Antibody mutations against a PTS EIIA type-4 domain-containing protein: questions and answers

Target, PTS EIIA type-4 domain-containing protein: MTGIVICHKSLAFDLIETASTILGHKEDLHGFSNEKITTEEAVTQIKSLIKTIGDPENVVFMVDLQGGNCWTIAKILTRSHSGYFVLSGVNLPMIFSFLTKKNQLSALDLIHTIEKDAHRGILLEP

Starting antibody, the first reference (heavy then light, each chain numbered sequentially from its first residue): VH: DVKLVESGGGLVKLGGSLKLSCAASGFTFSKYLMSWVRQTPEKRLELVATINKKGKALYHPDTMKGRFTISRDNAKNTLYLQMSSLKSEDTALYYCARISIPHGFSIDYWGQGTTLTVSS VL: DVVMTQTPLSLPVSLGDPASISCRSSQSALYSGNIYLLHWYLQKPGQSPKLLIYKASDRFSGVPDKFSGSGSGTDFTLKISRVEAEDQGVYFCSQSQFDKSTFGGGTKLEIK

Here is the predicted structure of the unmutated complex.
């Protein structure tokens, strides 16, 4: 499974670097920003990235905002490929779950697990 | 320690063939994109070919298309370049190169190179 | 293909002086956001090239902080704050837009 984080500004890169610092790796995880690029240019650029990394059968796009431009870019990419998935509301727990479990689970089990773990990482205390 | 050791270079006549090898050690070879880069006698650097982790060639310049074939054997940690129909302009020092995606698809390690000389 | 143009081609410099090398690409080196797939390599005499700066401004492991990269779009600069004898060699810029890396013609830095 390959993960592509798509966010506004530098958020995708900062999330990935934060997770990599804590976990010691960022294997199969790539960042992308919609800044200074049209939706069409972004789709073309991400397709080129996917080709270069080996045309993975399964990709999960983790985006910042449902319905936002990053979400739209990801949805366009999923329309032509049944093995591509979109999760919105990306956070560190989602990325930690992806990086720690990507080699243990099937593609479908992984995407459901990382969605669940993203929610489980949000707790009101006390 | 990362090591890339090229071999198989030499003197070849116009139209001849040669196979280059690169022995990799000190890292998980099967997890990296690899490439061949050549340095001409004028010291210019040119990408020859790139290969993904699964052994699919991603790039061949049009001038080399059909003449050069990049391949890898992940069980032997070895990268190959099969060259045929050699021309005088193929005379160069050929580097084995490891591509690092975290470093922006840059070449983070180069071998020492092996020299190919094409004579008339 | 993306053409990389370096200036100057030859850079004689006095020991201890700063140096600056320019690289221009025929197309934007932008990957995404503020990430540029523009890199600098140093080839010392008799050696293979070594990665110096990646993604325009990030120093590779073990590279001294006297080396700094900057730039955006199509125009990039490598600066050396104080040149020493060990910094002599040919500096190459390169863009790596995925599977089609291209290289500049090199800048030969020498102590005069």
């Amino acid at each position: 499974m390959t993960g592509i984080v798509i966010c506004h500004k530098s958020l995708a890169f900062d999330l990935i670097e934060t997770a990599s610092t804590i976990l010691g790796h960022k294997e199969d995880l790539h960042g992308f920003s919609n800044e200074k690029i049209t939706t069409e240019e972004a789709v073309t650029q991400i397709k080129s990235l996917i080709k270069t990394i080996g045309d993975p059968e399964n990709v999960v796009f983790m985006v910042d905002l449902q319905g936002g431009n990053c979400w739209t870019i990801a949805k366009i990419l999923t329309r032509s490929h049944s093995g591509y998935f979109v999760l919105s509301g990306v956070n560190l727990p989602m990325i930690f779950s992806f990086l720690t479990k990507k080699n243990q689970l099937s593609a479908l089990d992984l995407i459901h697990t990382i969605e669940k773990d993203a929610h489980r990482g949000i707790l009101l205390e006390p | 320690d990362v090591k890339l050791v090229e071999s198989g270079g030499g003197l070849v006549k116009l139209g001849g063939s040669l196979k280059l090898s690169c022995a990799a050690s000190g890292f998980t070879f099967s997890k990296y994109l690899m490439s061949w880069v050549r340095q001409t006698p004028e010291k210019r650097l040119e990408l020859v070919a790139t290969i993904n982790k699964k052994g699919k060639a991603l790039y061949h310049p049009d001038t080399m298309k059909g003449r050069f074939t990049i391949s890898r054997d992940n069980a032997k940690n070895t990268l190959y370049l099969q060259m045929s129909s050699l021309k005088s302009e193929d005379t160069a020092l050929y580097y084995c190169a490891r591509i690092s995606i975290p470093h922006g698809f840059s070449i983070d390690y180069w071998g020492q190179g092996t020299t190919l000389t094409v004579s008339s | 293909d993306v053409v990389m143009t370096q200036t100057p081609l030859s850079l004689p410099v006095s020991l201890g002086d700063p140096a600056s090398i320019s690289c221009r690409s025929s197309q934007s080196a932008l990957y995404s956001g503020n990430i540029y797939l523009l890199h600098w390599y140093l080839q010392k005499p008799g050696q293979s090239p070594k990665l110096l700066i990646y993604k325009a401004s990030d120093r590779f492991s073990g590279v001294p902080d006297k080396f700094s990269g900057s730039g955006s779009g199509t125009d990039f600069t490598l600066k050396i704050s104080r040149v020493e004898a060990e910094d002599q060699g040919v500096y190459f810029c390169s863009q790596s837009q995925f599977d089609k890396s291209t290289f500049g013609g090199g800048t030969k830095l020498e102590i005069k």

Every structure here is computed, and every verdict on binding is read from those predicted complexes and the scores of their interfaces; nothing was measured.

1. Q: If the binder carried heavy K54Y (CDR-H2) with light S32G, light G33R (both CDR-L1) and light F98L (CDR-L3), would its binding to the target get stronger?
A: No, it is predicted to weaken greatly, so the starting antibody stays the reference. There, light F98 lies against the target's Q45, S48, L49 and T52, and light S32 touches F32 and hydrogen-bonds through its side chain to the backbone of S33. Heavy K54 and light G33 make only slight contact. The mutant has no reliably placed interface to read. Glycine has no side chain to keep the S33 bond, which may contribute, but four mutations came together and none can be singled out.

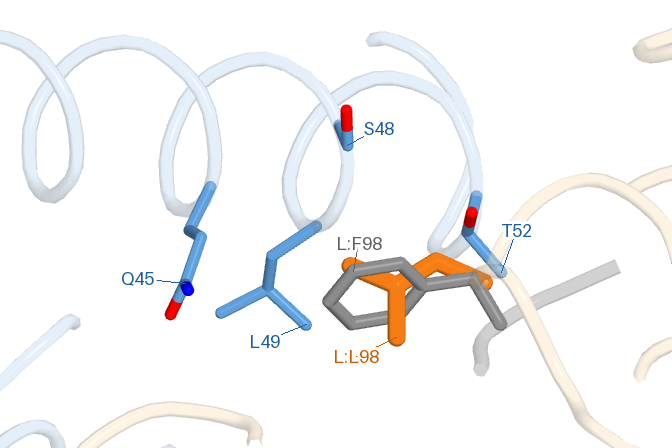
Light F98L, with the old side chain in gray, the new one in orange and the target's Q45, S48, L49 and T52 in blue. Here and below, any dashes link polar atoms that lie close in one sampled model; only those that persist from model to model count as bonds in the text.

2. Q: How would binding to the target shift if the binder took on light Y31L, in CDR-L1?
A: It would likely weaken, and by a large margin in the prediction; the reference is unchanged. Light Y31 sits against the target's F13 and F32, its side chain hydrogen-bonds to the backbone of G31, and its own backbone bonds to Q45. The mutant's placement is too uncertain to show what replaces these contacts. With only one mutation, the loss belongs to this position. Leucine is greasy but has neither an aromatic ring nor a hydroxyl, which probably explains much of it.

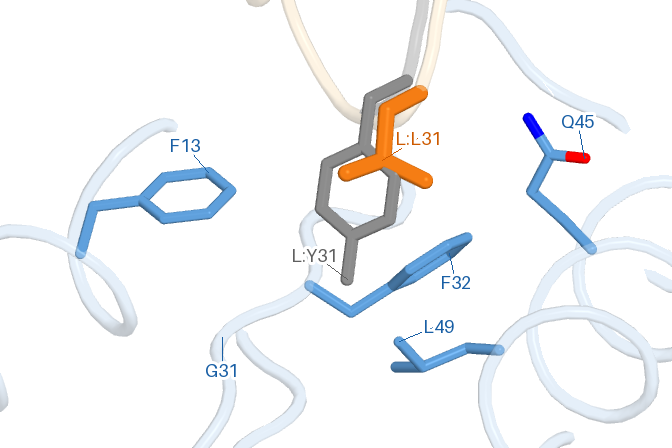
Light Y31L laid onto the earlier design's pose, with the target's F13, G31, F32, Q45 and L49.

3. Q: True or false: light Y31L, S32A and G33S in CDR-L1, together with light F98Y in CDR-L3, make the binder a weaker binder of the target.
A: True, it becomes weaker by prediction, a plain loss, and the reference stands. The antibody also settles in a different pose. Light L31 now meets the target's Q45, S48 and L49 instead of F13 and F32, and light A32 touches L49, having lost its bond to S33. Light S33 gains contact with F13 and G31 and hydrogen bonds to G31, while light Y98 keeps only a slight touch on Q45. The new contacts apparently do not make up for the old ones, though the shares of the four mutations cannot be separated.

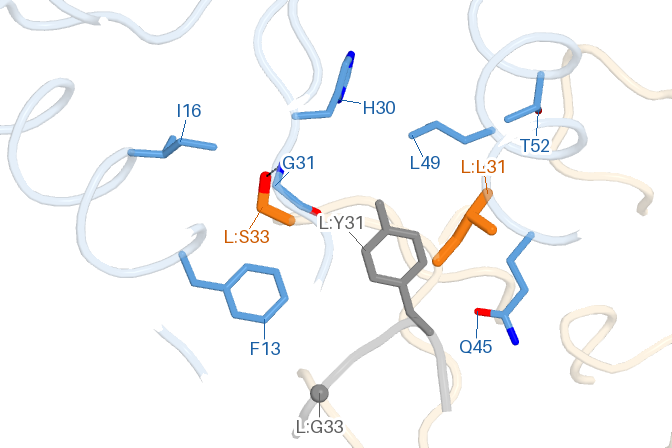
Light Y31L and G33S, with the target's F13, I16, H30, G31, Q45, L49 and T52.

4. Q: True or false: heavy N52Y and K56Y (CDR-H2) with light S32F and G33T (CDR-L1) would cost the binder some of its binding to the target.
A: True, much of the binding is lost in the prediction, and the reference does not move. In it, heavy K56 forms a salt bridge with the target's D55, light S32 bonds to the backbone of S33 and touches F32, and heavy N52 and light G33 make minor contacts. The mutant gives no dependable interface. Tyrosine carries no positive charge to pair with D55, and phenylalanine cannot hydrogen-bond through its side chain; either may matter, but the mutant does not say which.

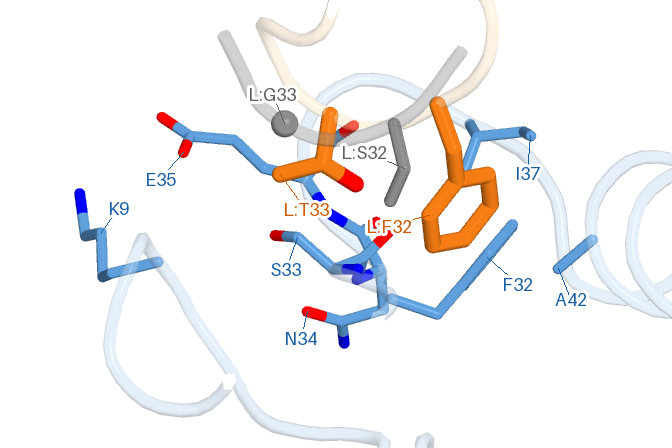
Light S32F and G33T laid onto the earlier design's pose, with the target's K9, F32, S33, N34, E35, I37 and A42.

5. Q: Say what heavy L58T (CDR-H2), heavy I101E (CDR-H3), light Y31I and light S32M (both CDR-L1) do to the interaction with the target.
A: Together they loosen it severely, according to the model, and the reference is kept. Heavy L58 rests on the target's T52, heavy I101 on H30, light Y31 on F13 and F32, and light S32 on F32. No trustworthy contacts can be listed for the mutant. A likely factor is that polar or charged side chains replace two greasy ones on the heavy chain while the light chain loses its tyrosine, but the effects are mixed together.

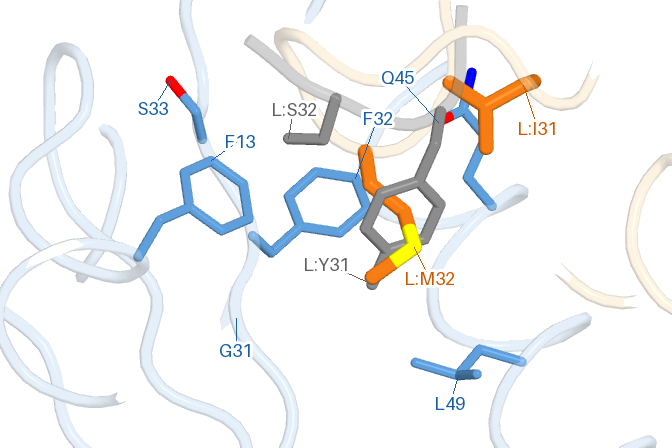
Light S32M and Y31I, with the target's F13, G31, F32, S33, Q45 and L49.

6. Q: If the binder carried light S32T, in CDR-L1, would its binding to the target get stronger?
A: Yes, it is predicted to get stronger, a plain gain, and this mutant becomes the reference. Light T32 keeps the side-chain hydrogen bond to the backbone of the target's S33 and the contact with F32, and adds contact with F13. Elsewhere, light Y31 loses its bond to G31 and light F98 its contact with T52. Threonine keeps serine's hydroxyl and adds a methyl group, which plausibly suits a spot between a polar backbone and two phenylalanines.

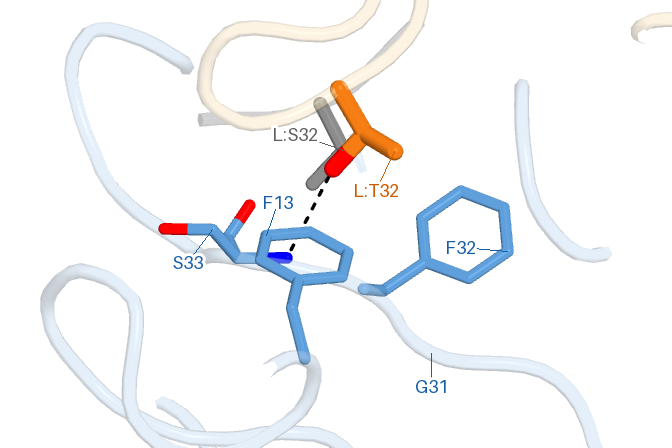
Light S32T, with the target's F13, G31, F32 and S33.

7. Q: How would binding to the target shift if the binder took on heavy K54E (CDR-H2) and light Y31I (CDR-L1)?
A: It would likely weaken, with a large predicted drop, so the light S32T mutant remains the reference. There, heavy K54 lightly touches the target's G54 and D55, and light Y31 lies on F32. The mutant's contacts cannot be read with confidence. Glutamate would bring a negative charge near the negative D55, a probable handicap, but the loss of light Y31 comes with it and the two cannot be told apart.

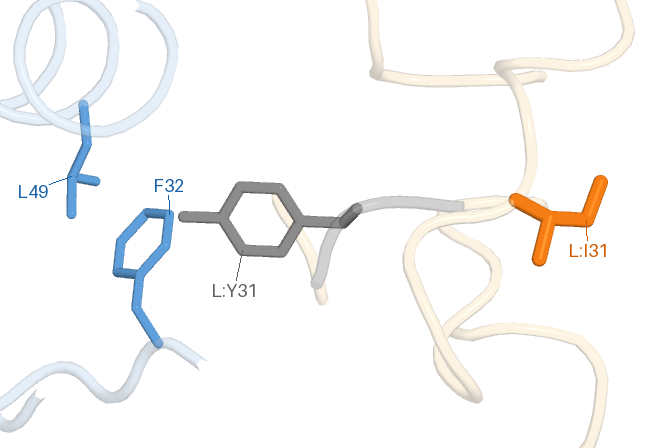
Light Y31I laid onto the earlier design's pose, with the target's F32 and L49.

8. Q: True or false: heavy K53R (CDR-H2), heavy I101L (CDR-H3), and light A29L and T32S (CDR-L1) make the binder a weaker binder of the target.
A: True, it becomes far weaker by prediction, and the reference holds. Yet many contacts look good. Heavy R53 gains a salt bridge with the target's D28 and a side-chain bond to the backbone of I53, and heavy L101 still rests on I53. Light L30, beside the mutated A29, reaches I37. On the other side, light S32 gives up F13 and light F98 gives up S48. These small losses do not explain so large a fall.

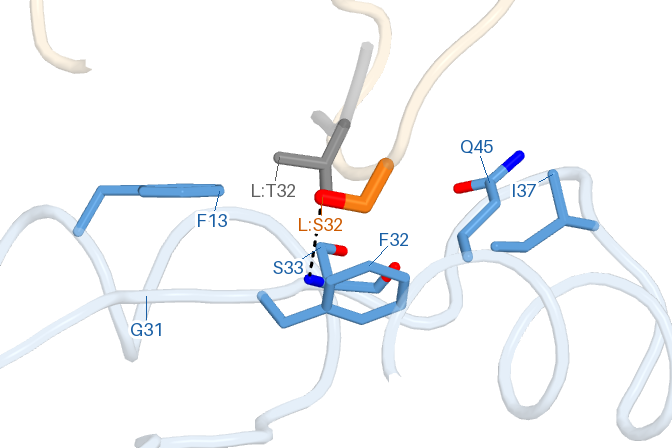
Light T32S, with the target's F13, G31, F32, S33, I37 and Q45.

9. Q: True or false: light G33M (CDR-L1) and light F98I (CDR-L3) would cost the binder some of its binding to the target.
A: True, a great deal of binding is lost in the prediction, and the reference stays. In it, light G33 only brushes the target's F13 and S33, while light F98 lies against S48 and L49. The mutant offers no firm interface for comparison. Methionine is far bulkier than glycine and may crowd this close contact, though light F98I could equally be responsible.

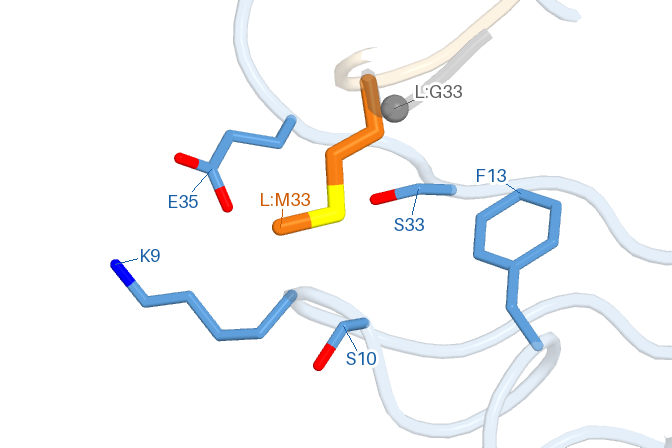
Light G33M, with the target's K9, S10, F13, S33 and E35.

10. Q: Say what heavy K54N (CDR-H2) and light Y31F (CDR-L1) do to the interaction with the target.
A: They loosen it strongly, the model suggests, and the reference is retained. Light Y31 rests on the target's F32, and heavy K54 has slight contact with G54 and D55. The mutant has no well-defined placement. Phenylalanine keeps the aromatic ring and loses only the hydroxyl, but that hydroxyl has no listed bond to the target in this reference, so the contacts do not account for the size of the loss.

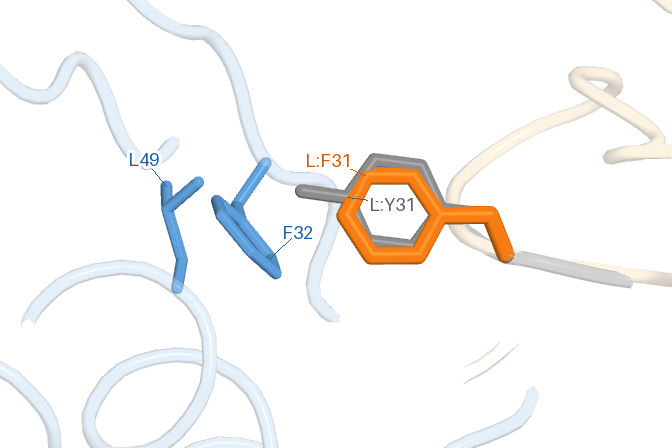
Light Y31F laid onto the earlier design's pose, with the target's F32 and L49.

11. Q: If the binder carried heavy L58V (CDR-H2) and light G33V (CDR-L1), would its binding to the target get stronger?
A: No, it would weaken instead, and heavily, by prediction; the reference is unchanged. Heavy L58 covers the target's K51 and T52, and light G33 sits close to F13 and S33 with little contact. What the mutant touches is uncertain. Valine is smaller than leucine and larger than glycine, so one site may be underfilled and the other crowded, but the pair cannot be untangled.

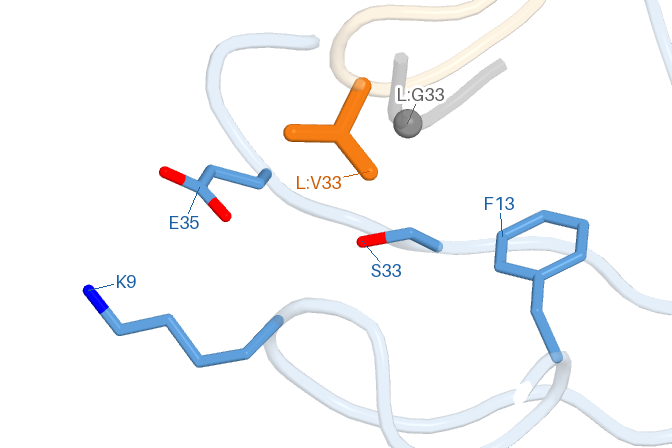
Light G33V, with the target's K9, F13, S33 and E35.

12. Q: How would binding to the target shift if the binder took on heavy F105M, in CDR-H3?
A: It would probably weaken, with a large computed loss, and the reference keeps its place. Heavy F105 lies on the target's L49 and T52; the mutant yields no interface solid enough to describe. Here a single mutation carries the whole effect. Methionine is also hydrophobic, so greasiness alone seems not to be enough, and the aromatic ring probably matters.

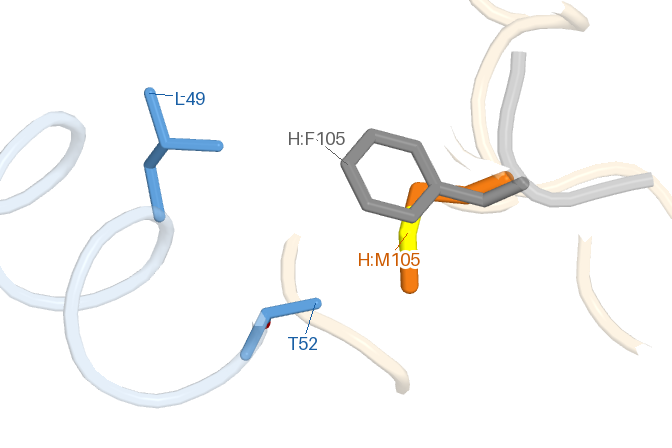
Heavy F105M, with the target's L49 and T52.

13. Q: True or false: light G33L and light I35W, both in CDR-L1, make the binder a weaker binder of the target.
A: True, it becomes much weaker in the prediction, and the reference stands. Light L33 now touches the target's K9, S10, F13, S33 and E35, where glycine had only faint contact with F13 and S33. Light W35 stays against F13, as isoleucine did. More contact here goes with a worse verdict, and the contacts do not show why.

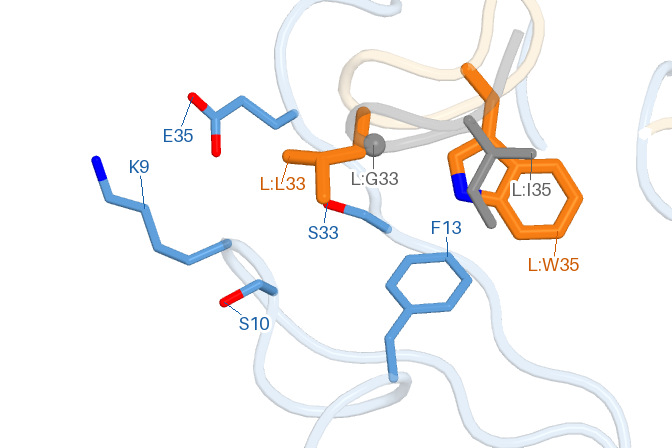
Light G33L and I35W, with the target's K9, S10, F13, S33 and E35.

14. Q: True or false: heavy N52H (CDR-H2) and light Y31L (CDR-L1) would cost the binder some of its binding to the target.
A: True, binding is lost on a large scale, by prediction, and the reference remains. Heavy N52 sits against the target's G54 and light Y31 against F32. The mutant's interface is unresolved. Light Y31L was also strongly unfavorable by itself in the starting antibody, so it probably contributes here; what heavy N52H adds is unknown.

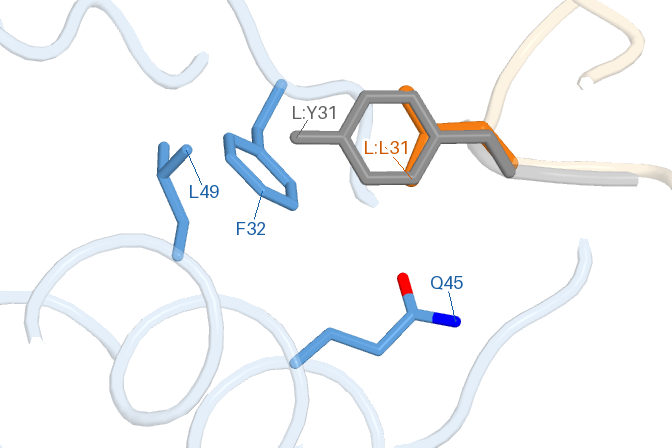
Light Y31L laid onto the earlier design's pose, with the target's F32, Q45 and L49.

15. Q: Say what heavy K53R and K54I (CDR-H2), heavy P102Y (CDR-H3) and light Q97H (CDR-L3) do to the interaction with the target.
A: They tighten it, a plain predicted gain, and this mutant becomes the reference. Heavy Y102, where proline had no lasting contact, now lies on the target's K26 and H30 and bonds through its side chain to the backbone of K26 and D28. Heavy R53 pairs with D28 and bonds to the backbone of I53, heavy I54 covers G54, and light H97 just reaches Q45. Tyrosine can offer both a ring and a hydroxyl, which fits its new contacts, but credit is shared among four mutations.

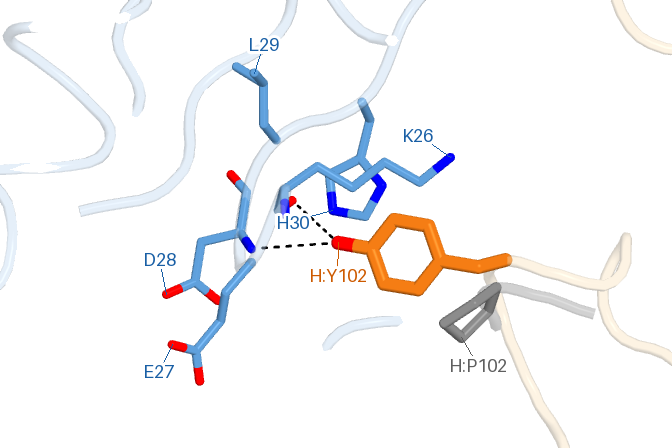
Heavy P102Y, with the target's K26, E27, D28, L29 and H30.

16. Q: If the binder carried heavy H103L (CDR-H3) and light F98Q (CDR-L3), would its binding to the target get stronger?
A: Yes, it is expected to get stronger, again a plain gain, and this mutant becomes the reference. The contacts do not explain it. Light F98 had rested on the target's Q45 and S48, while light Q98 only skims S48. Heavy 103 has no lasting contact before or after. Heavy N52 also leaves G54, and heavy R53 loses its salt bridge with D28. Which mutation helps is not known.

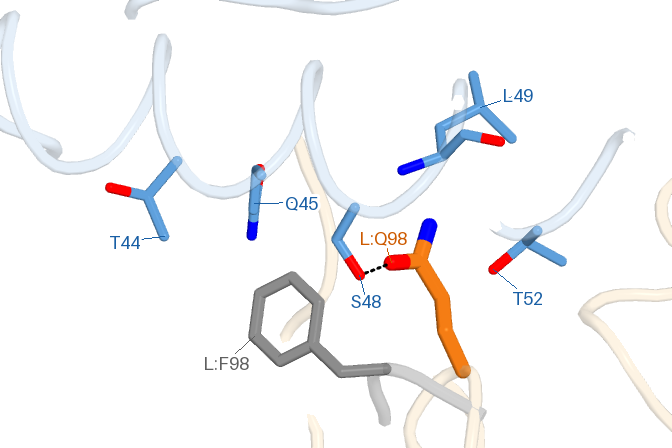
Light F98Q, with the target's T44, Q45, S48, L49 and T52.

17. Q: How would binding to the target shift if the binder took on heavy R53V and K56S (CDR-H2), heavy Y102Q (CDR-H3) and light Y31V (CDR-L1)?
A: It would likely weaken, and greatly, in the prediction, so the reference is kept. Heavy R53 holds the target's I53, heavy K56 pairs with D55, heavy Y102 lies on K26 and H30 with bonds to the backbone of K26, D28 and L29, and light Y31 rests on F32. The mutant has no clear interface. Losing two positive charges and two aromatic rings at once is a plausible cause, with no way to rank them.

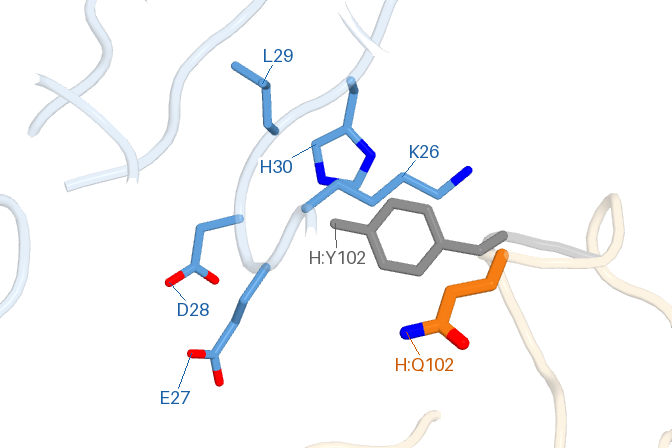
Heavy Y102Q laid onto the earlier design's pose, with the target's K26, E27, D28, L29 and H30.

The best design overall is the mutant from question 16, predicted to bind far better than the starting antibody, with moderate confidence in its interface: VH: DVKLVESGGGLVKLGGSLKLSCAASGFTFSKYLMSWVRQTPEKRLELVATINRIGKALYHPDTMKGRFTISRDNAKNTLYLQMSSLKSEDTALYYCARISIYLGFSIDYWGQGTTLTVSS VL: DVVMTQTPLSLPVSLGDPASISCRSSQSALYTGNIYLLHWYLQKPGQSPKLLIYKASDRFSGVPDKFSGSGSGTDFTLKISRVEAEDQGVYFCSQSHQDKSTFGGGTKLEIK

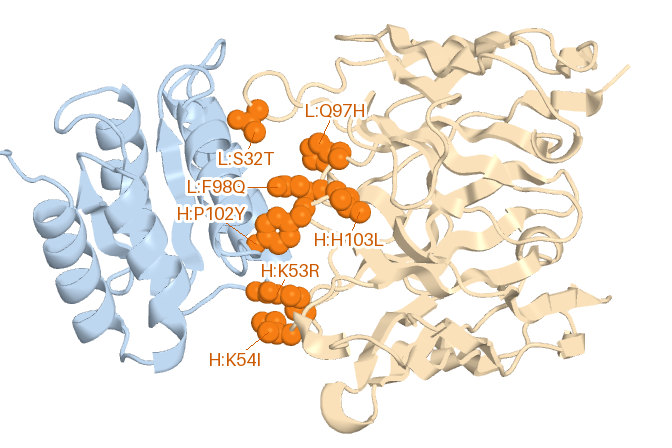
The whole final complex, with the target in pale blue, the binder in pale orange and the side chains that differ from the start as orange spheres.

What this target wants from a binder

The predictions favor a light chain that meets the target's F13 and F32 with tyrosine at 31, threonine at 32 and isoleucine at 35. Every mutant lacking light Y31 falls, including the one where it changes alone, so it is best left intact. Light S32T is the one gain tied to a single mutation: a small side chain with both a hydroxyl and a methyl group. Light G33 is best left as glycine, since every mutant with a larger residue there does worse, though none tests it alone.

On the heavy chain, the predictions favor an aromatic residue at 105 against L49 and T52, where methionine alone is costly. Leucine at 58, over K51 and T52, also looks worth keeping, on weaker evidence. Positive charge suits the acidic spots: heavy K31 pairs with E27 and was never varied, and heavy K56 pairs with D55 and is missing only from losing combinations. Tyrosine at heavy 102 appears to suit K26, H30 and the nearby backbone, and arginine at 53 and isoleucine at 54 arrive in the same gain; arginine at 53 also appears in a losing mutant, so it is no guarantee.

Light 98 is a caution. Leucine, tyrosine and isoleucine there all come with losses, yet glutamine comes with a gain despite touching less. Contact counts alone are therefore a poor guide, and combined mutations leave their individual shares open.